The target was a DUF4145 domain-containing protein from Micromonospora: MVVPPDNPDDPNYPDFEYTLLCCTNCREASLQVREHWVFDTPNEIPKFVYPARRQLSTDVPAELRREFEEARTCFEAKAYTATVVMVRRTLEGIGVDNDINDRPLARQIERMKTEGLIDNSIAEWADSLRALGNQGAHFTGRQVSREDANDALDFAEALLDHIYVYKKRFEEFRKRNEAKPASPPVRS

The starting design was a 66-residue minibinder: SRREFERYFILTKALLRFFGPEASDEAIEAAARELAREAPSLTEEEYMQRLSELIEELAREARRRR

The site was mostly helical. The binder's first helix ran from an acidic patch on the target (Asp151, Asp154, Glu157) across a largely hydrophobic surface around Ile122, Phe155, Ala158 and His162. Its third helix lay against the target's aromatic Tyr166, Phe170 and Phe173. All structures and binding effects here were computed, not measured in a laboratory. Mutated residues always belong to the binder, and their contact partners to the target.

## Design 1: R3H/F19Q

The binder's Arg3 touched Asn150, formed a salt bridge with Asp151 and sat near the like-charged Arg146, while its Phe19 rested on Lys167, Phe170 and Glu171. Replacing both was predicted to impair binding, so the starting design stayed. No reliable bound structure emerged. Losing either the charge or the ring could have been responsible.

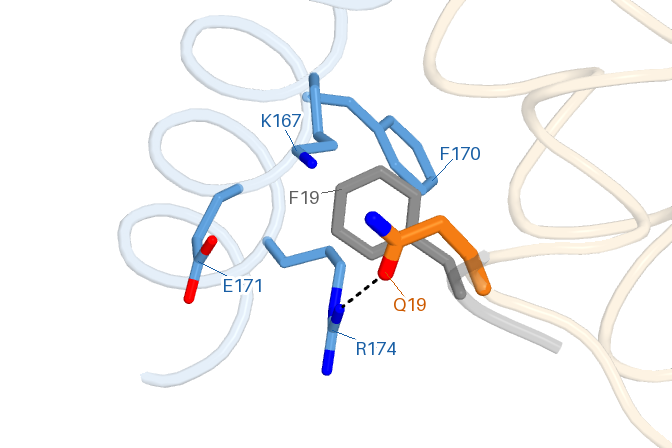
F19Q, with the old side chain in gray, the new one in orange, and target residues Lys167, Phe170, Glu171 and Arg174 in blue. Here and below, any dashes link polar atoms that lie close in one sampled model; the text follows the consensus of the predictions, so the two can differ.

## Design 2: I10W

Ile10, in the first helix, lay against the target's Phe155 and Ala158. Tryptophan left predicted affinity about the same and was not kept. It reached Ile122, Ala158 and Leu159, but the binder shifted and lost packing against Asn150 and Asp161, perhaps cancelling any gain.

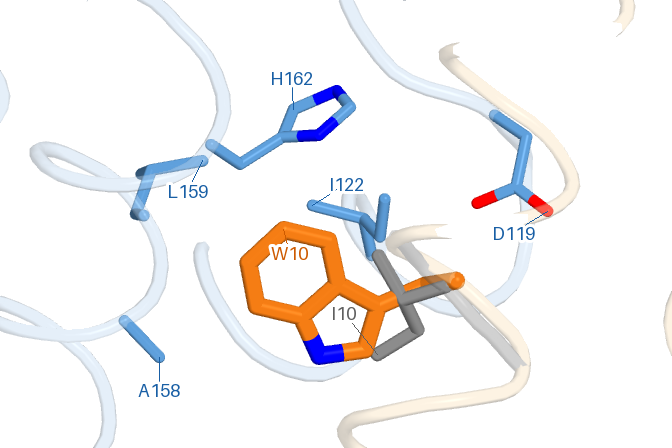
I10W near target Ile122, Ala158 and Leu159, with the old binder overlaid on the new pose.

## Design 3: F19M

This mutation changed only Phe19, the ring against the target's Lys167, Phe170 and Glu171. Predicted affinity decreased sharply, and the binder could not be placed with confidence. Methionine is also hydrophobic, so the ring's flat, rigid shape probably mattered.

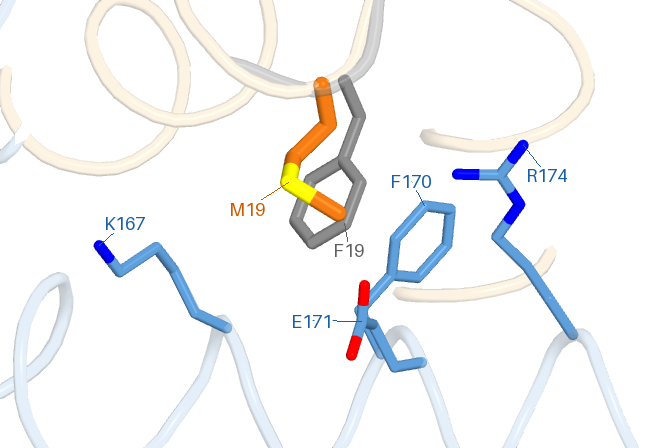
F19M overlaid on the earlier pose, beside target Lys167, Phe170 and Glu171.

## Design 4: A14F/S52A

Ala14 in the first helix touched the target's Ile122 and His162, and Ser52 in the third touched Phe170. Together the mutations were expected to enhance affinity greatly, making this the best design so far.

Phe14 kept alanine's partners and added Phe155, Ala158 and Leu159, while Ala52 stayed on Phe170. The binder shifted, and its Arg3 gained a hydrogen bond to Asn150 and a salt bridge with Asp154. The ring may have filled spare hydrophobic space, and alanine may have suited both its helix and its aromatic neighbor, but their contributions could not be separated.

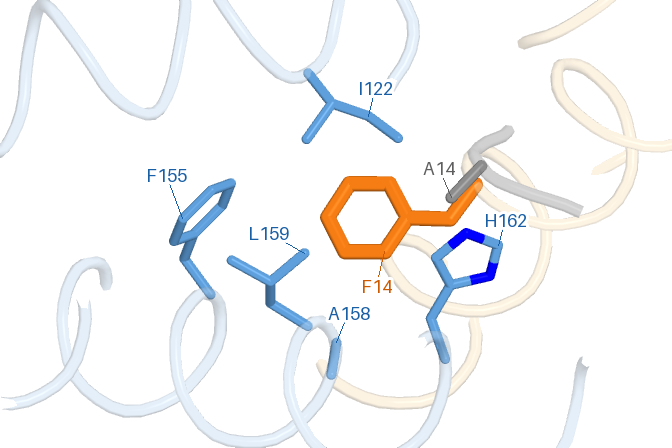
A14F among target Ile122, Phe155, Ala158, Leu159 and His162.

## Design 5: R7T/R63K

Arg7 formed a salt bridge with the target's Glu157 while lying against the like-charged Arg54. The binder's Arg63 had no steady partner. This pair was expected to hurt binding badly, and it gave no dependable pose. Loss of the salt bridge seemed the likelier cause, though neither mutation was tested alone.

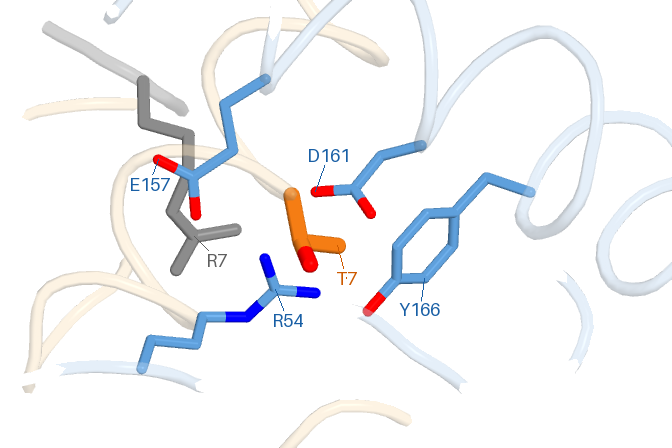
R7T overlaid on the earlier pose, near target Arg54, Glu157 and Asp161.

## Design 6: M48G/A52E

In the third helix, Met48 nestled against the target's Arg169, Phe170 and Phe173, with Ala52 also touching Phe170. A large decrease in predicted affinity followed, and the binder's placement was uncertain. Glycine removes a side chain and tends to loosen helices, while glutamate would put a charge against a nonpolar ring. Either could have been costly.

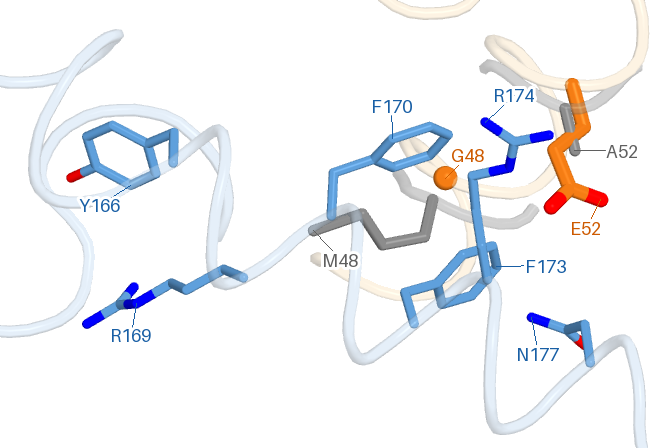
M48G/A52E beside target Arg169, Phe170 and Phe173.

## Design 7: M48E/A52S

The same two residues, which shared the target's Phe170, became glutamate and the original serine. The combination was predicted to impair binding severely, leaving no trustworthy structure. Serine had been compatible with the starting interface, so suspicion fell on placing a carboxylate against the aromatic patch, even with the target's Arg169 nearby.

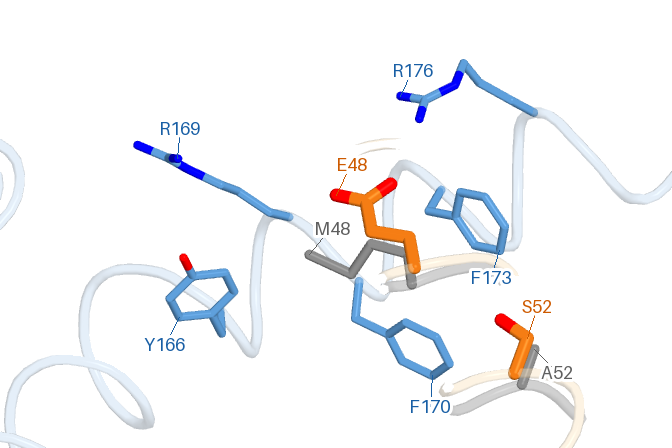
M48E/A52S overlaid on the earlier pose, with target Arg169, Phe170 and Phe173.

## Design 8: R17Y/F19G

Arg17 only grazed the target's Asp119 and Ser121, whereas Phe19 still leaned on Lys167, Phe170 and Glu171. Mutating both was expected to reduce affinity substantially. No clear binding position was found. Removing the ring was a plausible cause, given F19M, although tyrosine may have contributed.

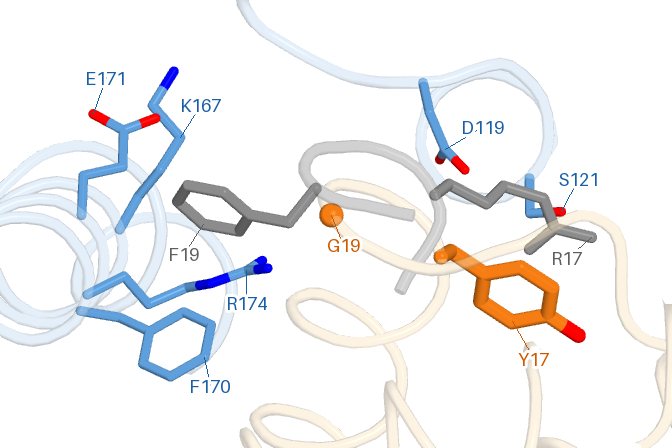
R17Y/F19G with target Asp119, Ser121, Lys167, Phe170 and Glu171.

## Design 9: R3V/E6D

Near the binder's N-terminus, Arg3 held the target's Asn150 and Asp154, and Glu6 brushed Asp154. Predicted affinity decreased steeply. Neither new residue found a steady partner, and the binder shifted, pulling its Leu11 off Asp161 and its Phe14 off Ala158 and Leu159. Polar contacts at this end may have helped seat the whole helix.

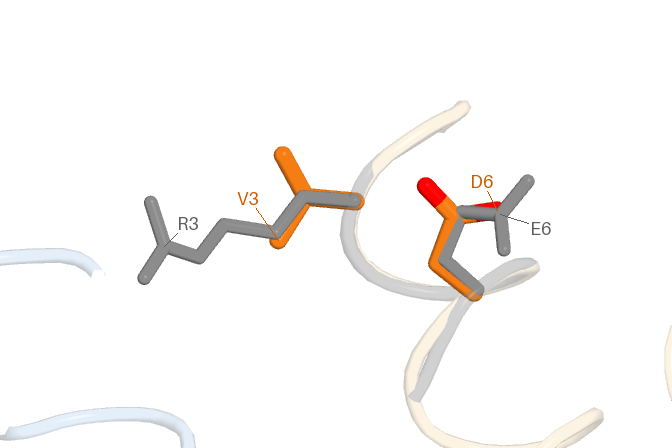
R3V/E6D, with the old binder overlaid on the new pose and no target residue close enough to draw.

## Design 10: E45Y

Glu45, in the third helix, touched the target's Phe173 and formed a salt bridge with Arg176. Predicted binding was essentially unchanged by tyrosine, so glutamate stayed. The ring kept the Phe173 contact without the bridge, suggesting that the charge pair was dispensable or that aromatic packing made up for it.

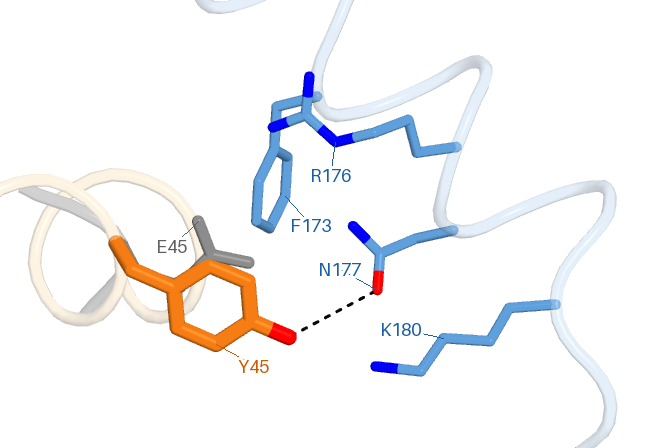
E45Y near target Phe173, Arg176, Asn177 and Lys180.

## Design 11: F18H

Phe18, late in the first helix, sat against the target's His162 and Lys167. Histidine was predicted to improve binding, and it joined A14F/S52A in the best design so far. Its partners were the same, so the contacts did not explain the gain. A smaller, more polar ring may have better suited these polar neighbors.

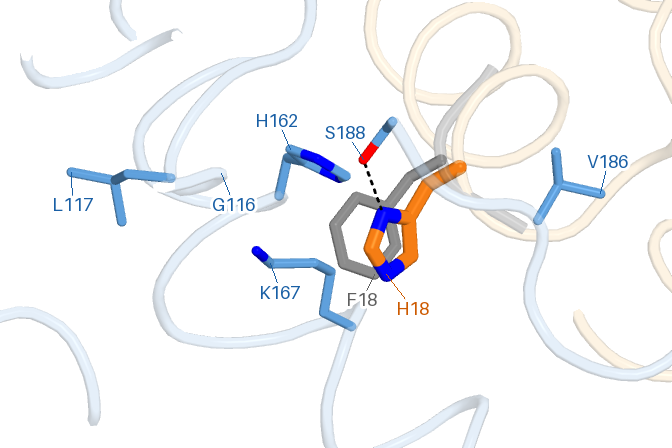
F18H with target Leu117, His162 and Lys167.

## Design 12: M48G

This time Met48 alone was changed, removing the side chain that met the target's Arg169, Phe170 and Phe173. The mutation was expected to hurt greatly, and no convincing complex was obtained. Glycine here was thus enough for a large predicted loss, probably through missing packing, a less stable helix or both.

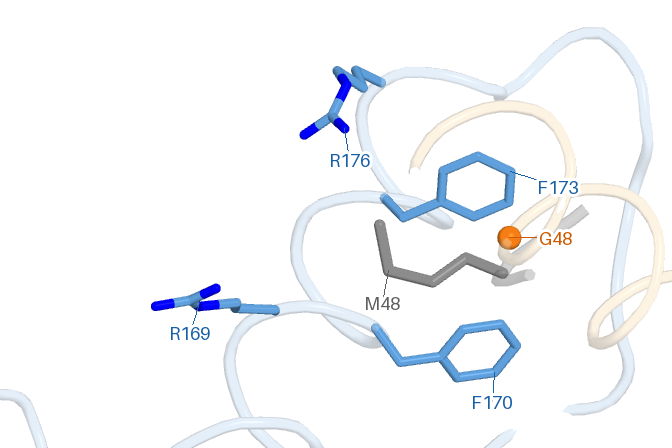
M48G overlaid on the earlier pose, facing target Arg169, Phe170 and Phe173.

## Design 13: H18S/M48F

His18 touched the target's His162 and Lys167, and Met48 lay on Arg169, Phe170 and Phe173. Shrinking one and enlarging the other was predicted to impair binding heavily.

Ser18 only skimmed Lys167, while Phe48 kept methionine's partners. The binder moved: its Ile10 reached Ile122 and His162 and its Lys13 hydrogen-bonded to Ser121, but its Arg7 lost packing against Arg54 and Glu157. The missing ring at 18 or the extra bulk at 48 could have unsettled the fit.

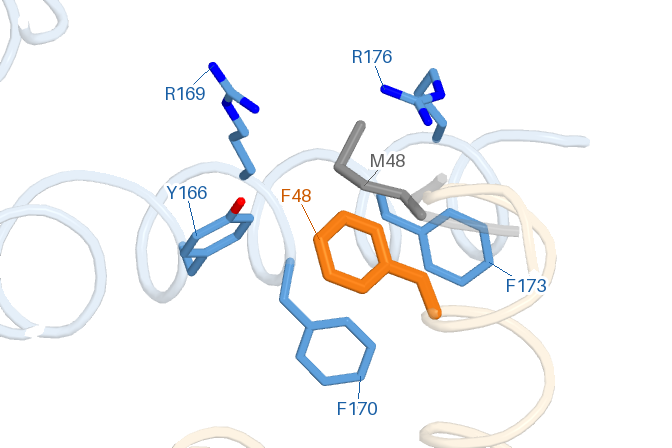
M48F beside target Arg169, Phe170 and Phe173.

## Design 14: F14Y

Phe14 was surrounded by the target's Ile122, Phe155, Ala158, Leu159 and His162. Adding a hydroxyl was expected to reduce affinity sharply. In a shifted pose, Tyr14 reached Ile118 but lost Phe155 and Ala158. The mostly nonpolar pocket probably could not accommodate the hydroxyl with the ring in its former place.

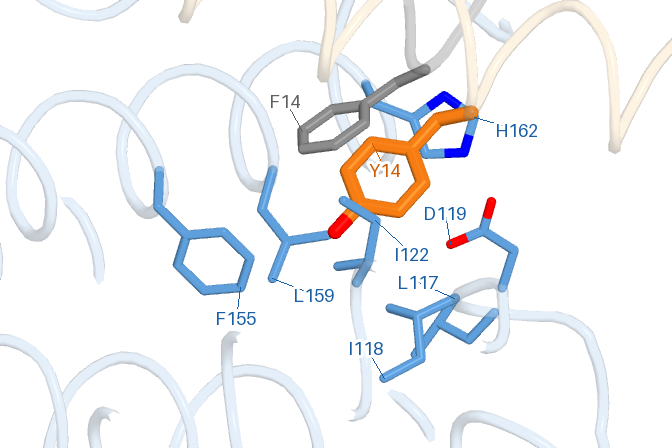
F14Y among target Ile118, Ile122, Phe155, Leu159 and His162.

## Design 15: E6R/M48L

Glu6 made glancing contact with the target's Asp154, another acid, and Met48 rested on Arg169, Phe170 and Phe173. Predicted affinity increased, and both mutations were kept. Arg6 formed salt bridges with Asp151 and Asp154, while Leu48 retained methionine's partners. The charge reversal likely suited the acidic patch, and leucine may have offered similar packing with less flexibility, but neither was tested alone.

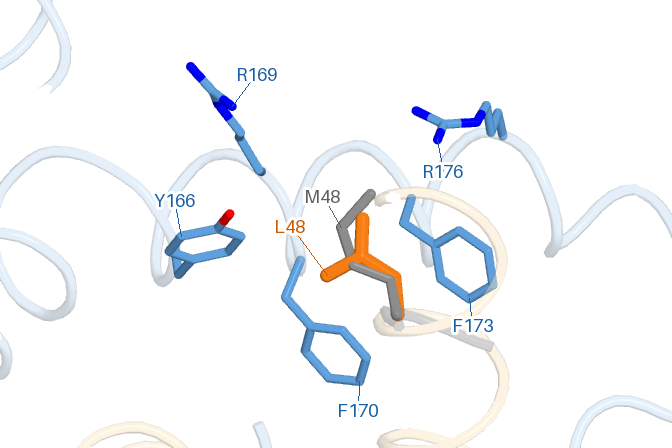
M48L against target Arg169, Phe170 and Phe173.

## What the target wants

Design 15 was the best overall, carrying E6R/A14F/F18H/M48L/S52A. It had a confidently modelled interface and was predicted to bind far better than the start.

Its sequence was: SRREFRRYFILTKFLLRHFGPEASDEAIEAAARELAREAPSLTEEEYLQRLAELIEELAREARRRR

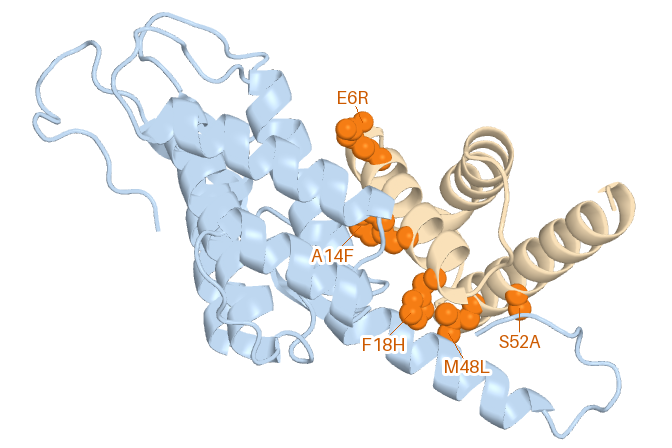
The final complex, with the target in pale blue, the binder in pale orange and side chains that differ from the start as orange spheres.

Along the binder's first helix, the predictions favored arginines at 3, 6 and 7 facing the target's acidic patch, although these were only changed alongside other mutations. Further along, they favored phenylalanine at 14 in the hydrophobic pocket, histidine over phenylalanine at 18, and phenylalanine at 19 against the target's Lys167 and Phe170. On the third helix, they favored leucine or methionine at 48 and a small residue such as alanine at 52, covering the target's aromatic patch.

Tryptophan at 10 and tyrosine at 45 brought no predicted benefit. The clearest things to avoid, each predicted to be very costly on its own, were tyrosine at 14, methionine in place of the ring at 19, and glycine at 48. Paired mutations also argued against putting acids beside the target's Phe170 or removing the arginines that faced its acidic patch.